Designing a minibinder against a DUF7668 domain protein

How can a small helical protein grip a surface where oily and charged side chains lie side by side? This site, on a DUF7668 domain-containing protein from Pseudomonadota, consists mostly of strands and loops that set tryptophan and methionine among acids and arginines. A binder has to cover nonpolar surface while leaving nearby charges either a partner or access to water.

Target sequence: MERLPLSATDDQLIEFADRWAALMEQENYEGAFAFTGHVPEMKWSPSLVRDVIKAYDRRDPAQRVTVYGEPTDITQRKEVSRWARNRRGEIAEIWYDLNIDGLASDLTATFVVVETDAGLEIKLNEIHVM

Starting binder, 74 residues: RRRRDRVRDAARAARAALRSGELSEEEVAEVARDFLEDLLELVREGDVSPDDAVDHFMRFLRQARKYYPEFFDR

In silico complex, binder last:
């Protein structure tokens, strides 16, 4: 799992999520799972990460996340919310709208950013419909 | 598409309101009530299905329990 510098910008946090999305696009679910931390309240596994995407439209088992999606305008938002470090060490949350099969979707992945002595740890939180 | 943005913006704002971990029980209840009212309005307007609205509210409650376990683990 890669950590980012404590000084990471919103763009660098979003770029981290883009790299995760690229692994998901390759259907490298083991790699995507290993790329992030995971919030303890979710029982994430490589198979669960895959199954959440495949369940988006059960009629299309070949569907996958893509980094690129149309329309490219304001509809697929990638945003960081920051706050004062809380008792869990959390300083931010990333909201990252997903594209499926080259098209904008209503799926969003959220990540929690945790401050540690070794840098920022990015934890996959949820993948859910908006 | 604008419909989904409205639901997402409401959920994001409600969860951001929880993030300090420093709200009183009454303030958490107020955030929850305000978010629920937002979701009900979006349902009435056809911007979100009732089932999806319930899912959003349950995810919000999971976040509230994460940040304020003392109000939930009684």
């Amino acid at each position: 799992m890669e950590r980012l510098p404590l000084s990471a910008t919103d763009d660098q946090l979003i770029e981290f999520a883009d790299r995760w999305a690229a692994l998901m696009e390759q259907e490298n679910y083991e790699g995507a799972f290993a790329f992030t931390g995971h919030v303890p309240e979710m029982k994430w596994s490589p198979s669960l990460v895959r199954d959440v995407i495949k369940a988006y439209d059960r009629r299309d088992p070949a569907q996958r996340v893509t980094v690129y999606g149309e329309p490219t305008d304001i509809t697929q938002r990638k945003e960081v919310s920051r706050w004062a470090r809380n008792r869990r060490g959390e300083i931010a949350e990333i909201w990252y709208d997903l594209n499926i099969d080259g098209l904008a979707s209503d799926l969003t992945a959220t990540f929690v950013v945790v401050e540690t002595d070794a840098g920022l740890e990015i934890k996959l939180n949820e993948i859910h419909v908006m | 598409r604008r419909r989904r943005d409205r639901v997402r913006d409401a959920a994001r704002a409600a969860r951001a309101a929880l993030r300090s971990g420093e709200l009183s029980e009454e303030e958490v209840a107020e955030v929850a009530r305000d978010f629920l009212e937002d979701l009900l309005e979006l349902v009435r307007e056809g911007d979100v299905s009732p089932d999806d609205a319930v899912d959003h509210f349950m995810r919000f409650l999971r976040q509230a329990r994460k940040y304020y376990p003392e109000f939930f683990d009684r």

Every structure and outcome here is computed rather than measured, with each mutant judged by how its modelled interface scores. Mutations are always in the binder, and each mutant is built from and compared with the best design so far.

What happens on changing alanine 11 to valine, in the first helix?

Prediction: The mutant is far superior by the score and is carried forward. The starting design cannot be placed reliably on the target, whereas this one docks with Val11 just grazing the target's Trp95. A larger nonpolar side chain may help seat the helix, though so light a contact hardly explains so large a gain.

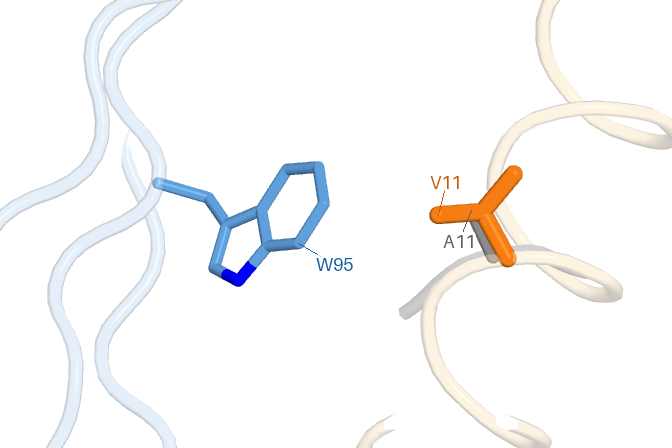
Alanine 11 to valine, with the old side chain gray, the new one orange and the target's Trp95 blue. Only one of the repeated predictions is pictured each time, with dashes for its possible hydrogen bonds; the description keeps to bonds found in a majority of the models.

How does arginine 8 to tyrosine, a turn earlier in that helix, fare?

Prediction: It is inferior by the score, so arginine stays. Arg8 forms a salt bridge with the target's Asp97 and rests against its Arg77 and Met130. Tyrosine keeps that packing, adds the target's Trp95 and hydrogen-bonds to its Glu79, but loses the bridge. Touching more residues evidently need not improve an interface.

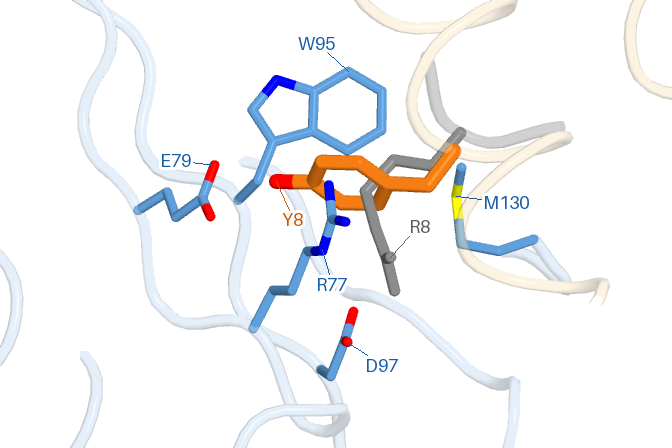
Arginine 8 to tyrosine, among target residues Arg77, Glu79, Trp95, Asp97 and Met130.

What about arginine 59 to asparagine, in the third helix?

Prediction: This mutant is superior by the score and becomes the best design so far. A salt bridge to the target's Glu126 gives way to a hydrogen bond, while contact with its His128 persists. Other contacts shift, with binder Gln63 now bonding to target Asn125, so the shorter side chain may let the helices settle differently.

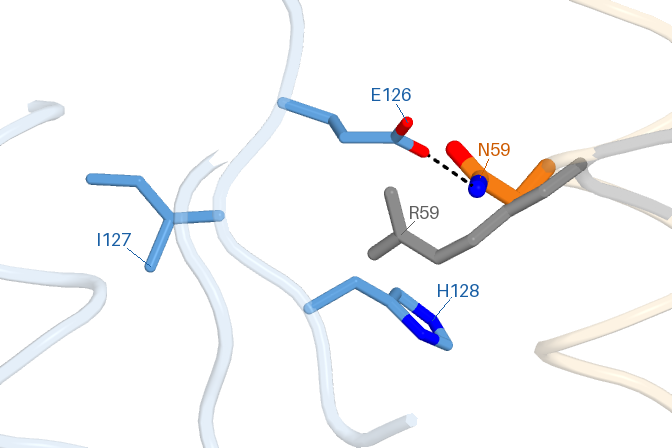
Arginine 59 to asparagine, beside the target's Glu126, Ile127 and His128.

What does arginine 8 to leucine do?

Prediction: By the score it is far inferior, and it is dropped. Leucine lies against the target's Trp95 and Met130 but cannot replace arginine's salt bridges to its Glu79 and Asp97. Binder Asn59 also loses its hydrogen bond. A purely oily side chain probably suits these acidic neighbours poorly.

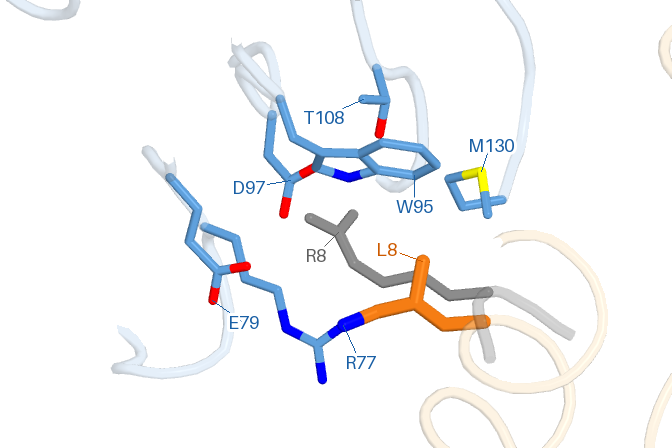
Arginine 8 to leucine, with the target's Arg77, Glu79, Trp95, Asp97 and Met130.

What comes of pairing arginine 19 to lysine with glutamine 63 to glutamate?

Prediction: The pair is superior by the score, and both mutations are kept. In the first helix, Lys19 retains arginine's contacts with target Trp83 and Asn86 and adds a salt bridge to target Glu93. In the third, Glu63 loses glutamine's hydrogen bond to target Asn125 and sits near the like charge of target Glu126. The new bridge looks helpful, but neither mutation can be credited alone.

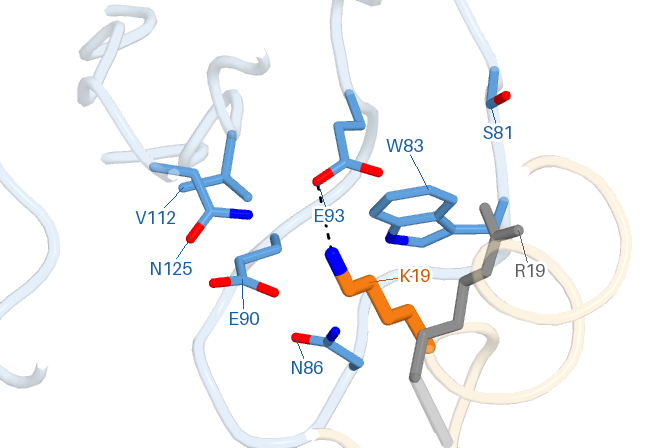
Arginine 19 to lysine, near target residues including Trp83, Asn86 and Glu93.

How does lysine 66 to arginine, in the third helix, compare?

Prediction: Arginine proves superior by the score and is adopted. Lysine leans only on the target's Glu41, while arginine also reaches its Val39 and Arg88 and hydrogen-bonds to its Asn125. Binder Glu63 gains a bond to that asparagine too. The broad guanidinium group offers more ways to make contact, though these contacts need not be the cause of the gain.

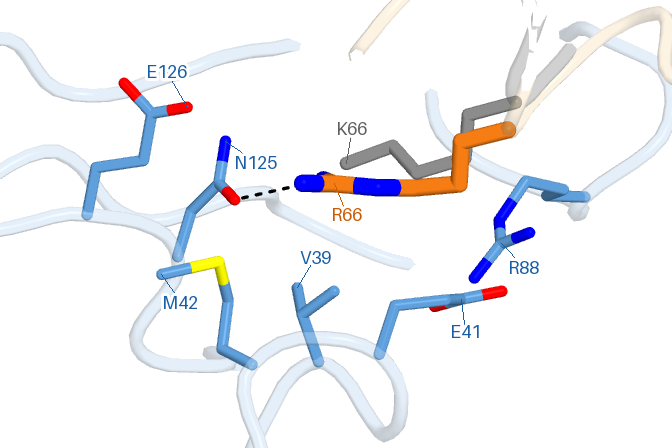
Lysine 66 to arginine, with the target's Val39, Glu41, Arg88 and Asn125.

And tyrosine 67 to aspartate, next door?

Prediction: The result is far inferior by the score, so tyrosine remains. Tyr67 lies against the target's Arg88 and Glu90 and hydrogen-bonds to the latter. Aspartate pairs with the arginine but brings negative charge close to the glutamate, and binder Lys19 loses its salt bridge. Losing the ring and adding repulsion plausibly outweigh the new charge pair.

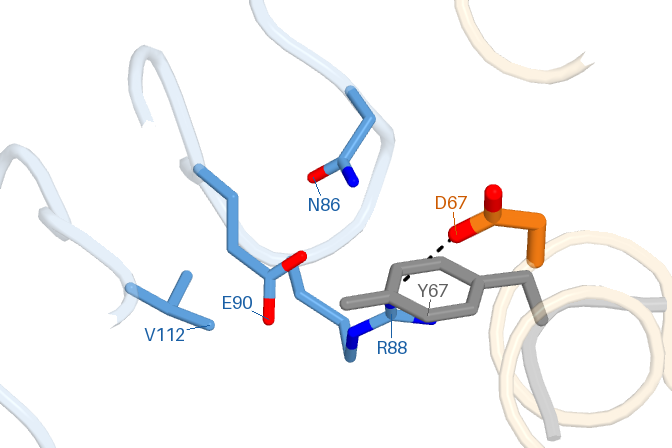
Tyrosine 67 to aspartate, beside target residues Asn86, Arg88 and Glu90.

What follows from lysine 19 to tyrosine?

Prediction: This mutant is far inferior by the score and is set aside. Tyrosine still touches the target's Trp83 and keeps the backbone hydrogen bond with its Asn86, but the salt bridge to its Glu93 disappears. Binder Val11 and Ala16 each lose a packing contact, suggesting that the bulky ring also disturbs how the first helix sits.

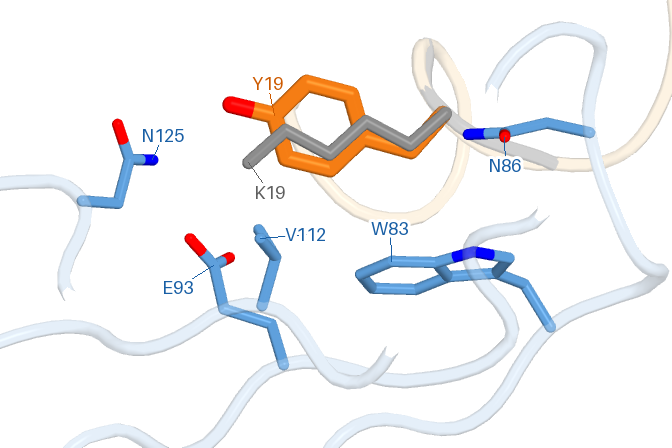
Lysine 19 to tyrosine, with the target's Trp83, Asn86 and Glu93.

What if arginine 12 to histidine is combined with arginine 66 to aspartate?

Prediction: Together they are inferior by the score, and neither is kept. In the first helix, Arg12 forms a salt bridge with target Glu79 and hydrogen-bonds to the target's Ser81 and Val80 backbone; histidine merely rests on its Ser81 and Trp95. Asp66 gives up the bond to target Asn125 and faces another acid, target Glu41. Either mutation could be responsible.

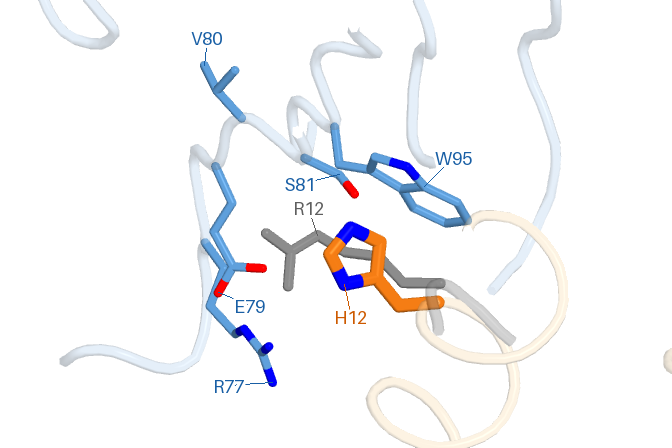
Arginine 12 to histidine, near the target's Glu79, Val80, Ser81 and Trp95.

Where does arginine 66 to isoleucine leave the design?

Prediction: It is about level by the score, and arginine is retained. Isoleucine touches only the target's Glu41, giving up its Val39, Arg88 and Asn125. Arginine's extra contacts therefore seem dispensable, which leaves its advantage over lysine unexplained.

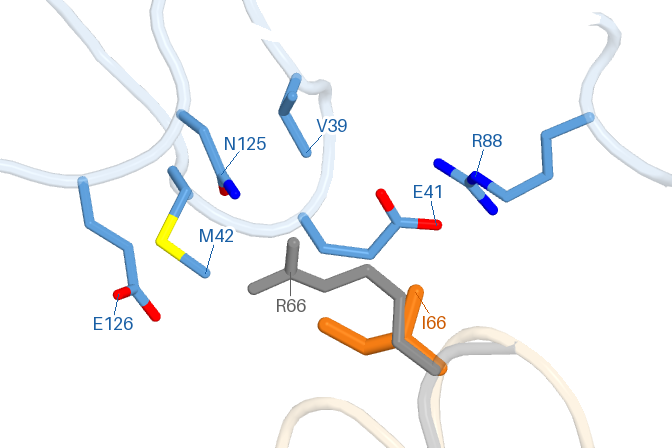
Arginine 66 to isoleucine, among target residues Val39, Glu41, Arg88 and Asn125.

How does arginine 8 to asparagine turn out?

Prediction: Asparagine is inferior by the score and is not adopted. At this stage Arg8 bridges the target's Glu79 and Asp97, bonds to its Arg77 backbone and covers its Trp95 and Met130. Asparagine keeps only the methionine contact, perhaps because it is too small to span the patch.

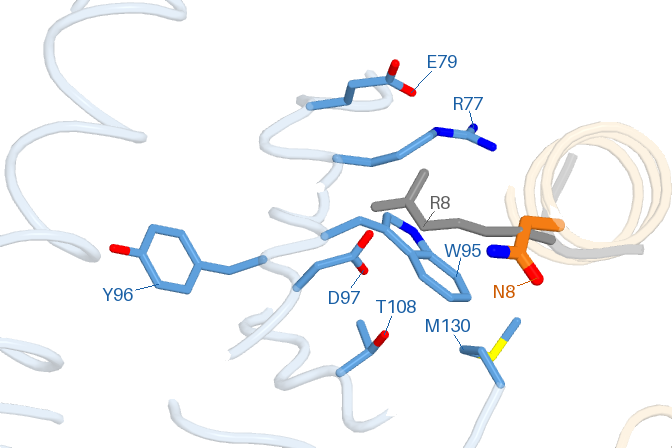
Arginine 8 to asparagine, with the target's Arg77, Glu79, Trp95, Asp97 and Met130.

What is the effect of arginine 4 to serine, early in the first helix?

Prediction: The score is essentially unchanged, and the best design so far stands. Arg4 lies against the target's Asp106 and Met130, whereas serine makes no lasting contact. That packing appears to contribute little.

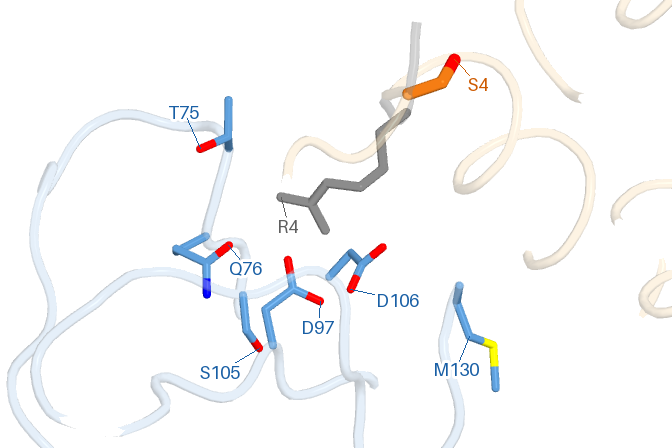
Arginine 4 to serine, near target residues Ser105, Asp106 and Met130.

What about arginine 66 to methionine?

Prediction: The two are comparable by the score, so arginine stays. Methionine rests on the target's Glu41 and makes a backbone hydrogen bond with its Arg88, without arginine's contacts to its Val39 and Asn125. As with isoleucine, a positive charge seems unnecessary here.

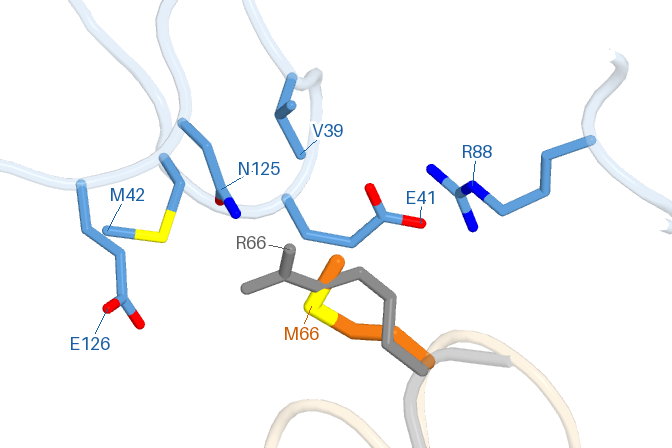
Arginine 66 to methionine, beside the target's Val39, Glu41, Arg88 and Asn125.

What happens with arginine 8 to histidine?

Prediction: The mutant roughly ties by the score and is not carried forward. Histidine loses both salt bridges but nestles against the target's Arg77, Trp95 and Met130, while binder Arg4, Asp5 and Arg15 gain contacts that may compensate. The bridges are thus apparently replaceable. Tyrosine packs similarly yet is inferior in an earlier design, so contacts explain this position only partly.

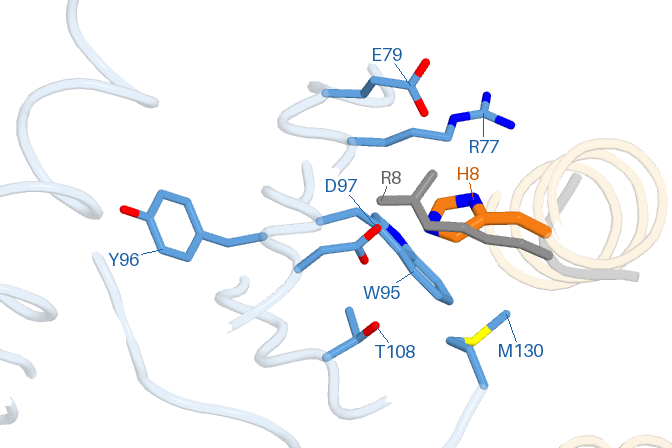
Arginine 8 to histidine, among the target's Arg77, Glu79, Trp95, Asp97 and Met130.

How do arginine 12 to methionine and glutamate 63 to lysine fare together?

Prediction: They are far inferior by the score, and both are discarded. The binder no longer has a dependable modelled position, so there are no new contacts to read. Methionine cannot reproduce arginine's polar bonds to the target's Glu79, Val80 and Ser81, and lysine reverses the charge of a residue bonded to its Asn125. The two effects cannot be separated.

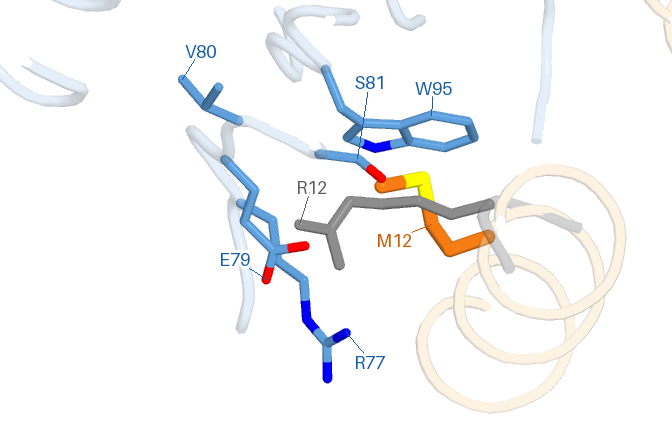
Arginine 12 to methionine, with target residues Glu79, Val80, Ser81 and Trp95.

What does arginine 4 to asparagine do?

Prediction: It makes little difference by the score, and arginine is left in place. Like serine, asparagine lets go of the target's Asp106 and Met130, while binder Arg3 picks up a hydrogen bond to the backbone of target Ser105. Position 4 again looks tolerant.

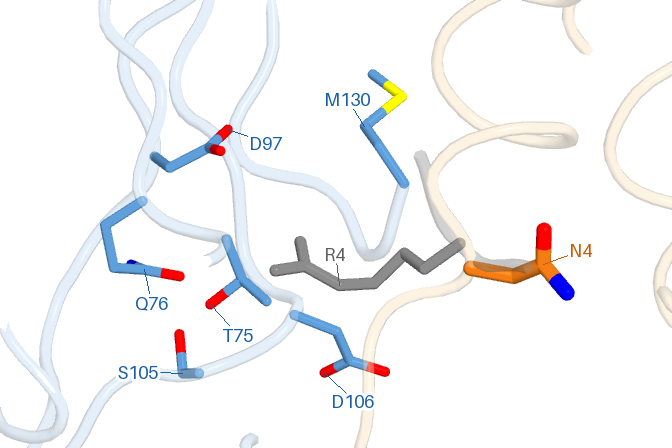
Arginine 4 to asparagine, near the target's Ser105, Asp106 and Met130.

What of glutamate 22 to isoleucine, in the loop after the first helix?

Prediction: Inferior by the score, this mutant is dropped. Both side chains touch the target's Arg87, but only glutamate forms a salt bridge with it. Binder Ser20 also loses its bond to the backbone of target Ala84, so the charge pair may help hold the loop in place.

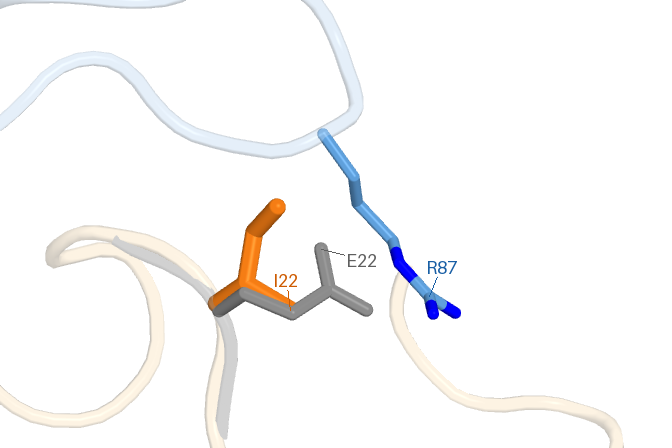
Glutamate 22 to isoleucine, beside the target's Arg87.

How does glutamate 63 to aspartate compare?

Prediction: The shorter acid is inferior by the score, and glutamate stays. Aspartate remains near the negative charge of target Glu126 but lacks the hydrogen bond to target Asn125, and binder Val11, His56 and Arg66 each lose a contact. One carbon less of reach may leave repulsion without a compensating bond.

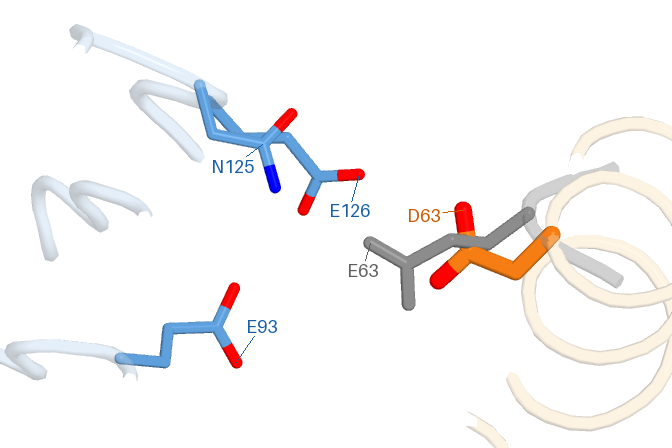
Glutamate 63 to aspartate, with target residues Glu93, Asn125 and Glu126.

Which design is best overall? It combines alanine 11 to valine, arginine 19 to lysine, arginine 59 to asparagine, glutamine 63 to glutamate and lysine 66 to arginine. It is far superior to the start by the score, and its interface is predicted with confidence.

Final binder: RRRRDRVRDAVRAARAALKSGELSEEEVAEVARDFLEDLLELVREGDVSPDDAVDHFMNFLREARRYYPEFFDR

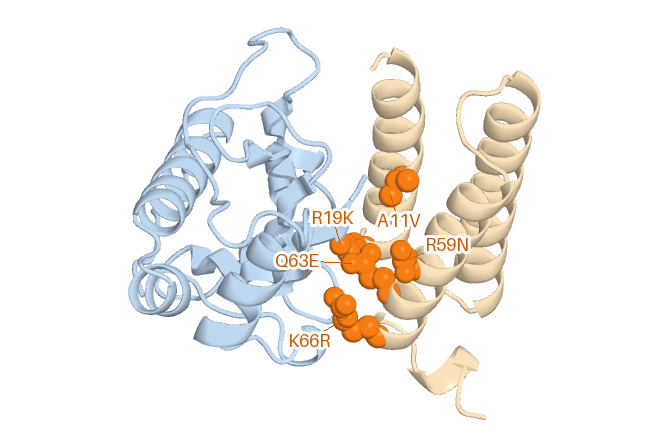
The whole final complex, with the target pale blue, the binder pale orange and side chains that differ from the start as orange spheres.

What does this target want from a binder? The predictions favor a first helix that combines packing with charge pairing. Binder Val11 supplies a compact nonpolar contact with the target's Trp95 and Met130, flanked by binder Arg8 and Arg12, which reach the neighbouring acids. Histidine also serves at position 8, and the case for Arg12 rests on its contacts and on double mutants. Further along, the favored binder residues are Lys19, against the target's Trp83 and Glu93, and an acidic Glu22, opposite its Arg87.

On the third helix, the predictions favor the aromatic, hydrogen-bonding Tyr67, asparagine over arginine at 59, and glutamate over the shorter aspartate at 63. Position 66 accepts arginine, isoleucine or methionine, much as position 4 in the first helix accepts small polar residues. They disfavor leucine, tyrosine or asparagine at 8, tyrosine at 19, isoleucine at 22 and aspartate at 67, each of which gives up a salt bridge or hydrogen bond to a charged target side chain.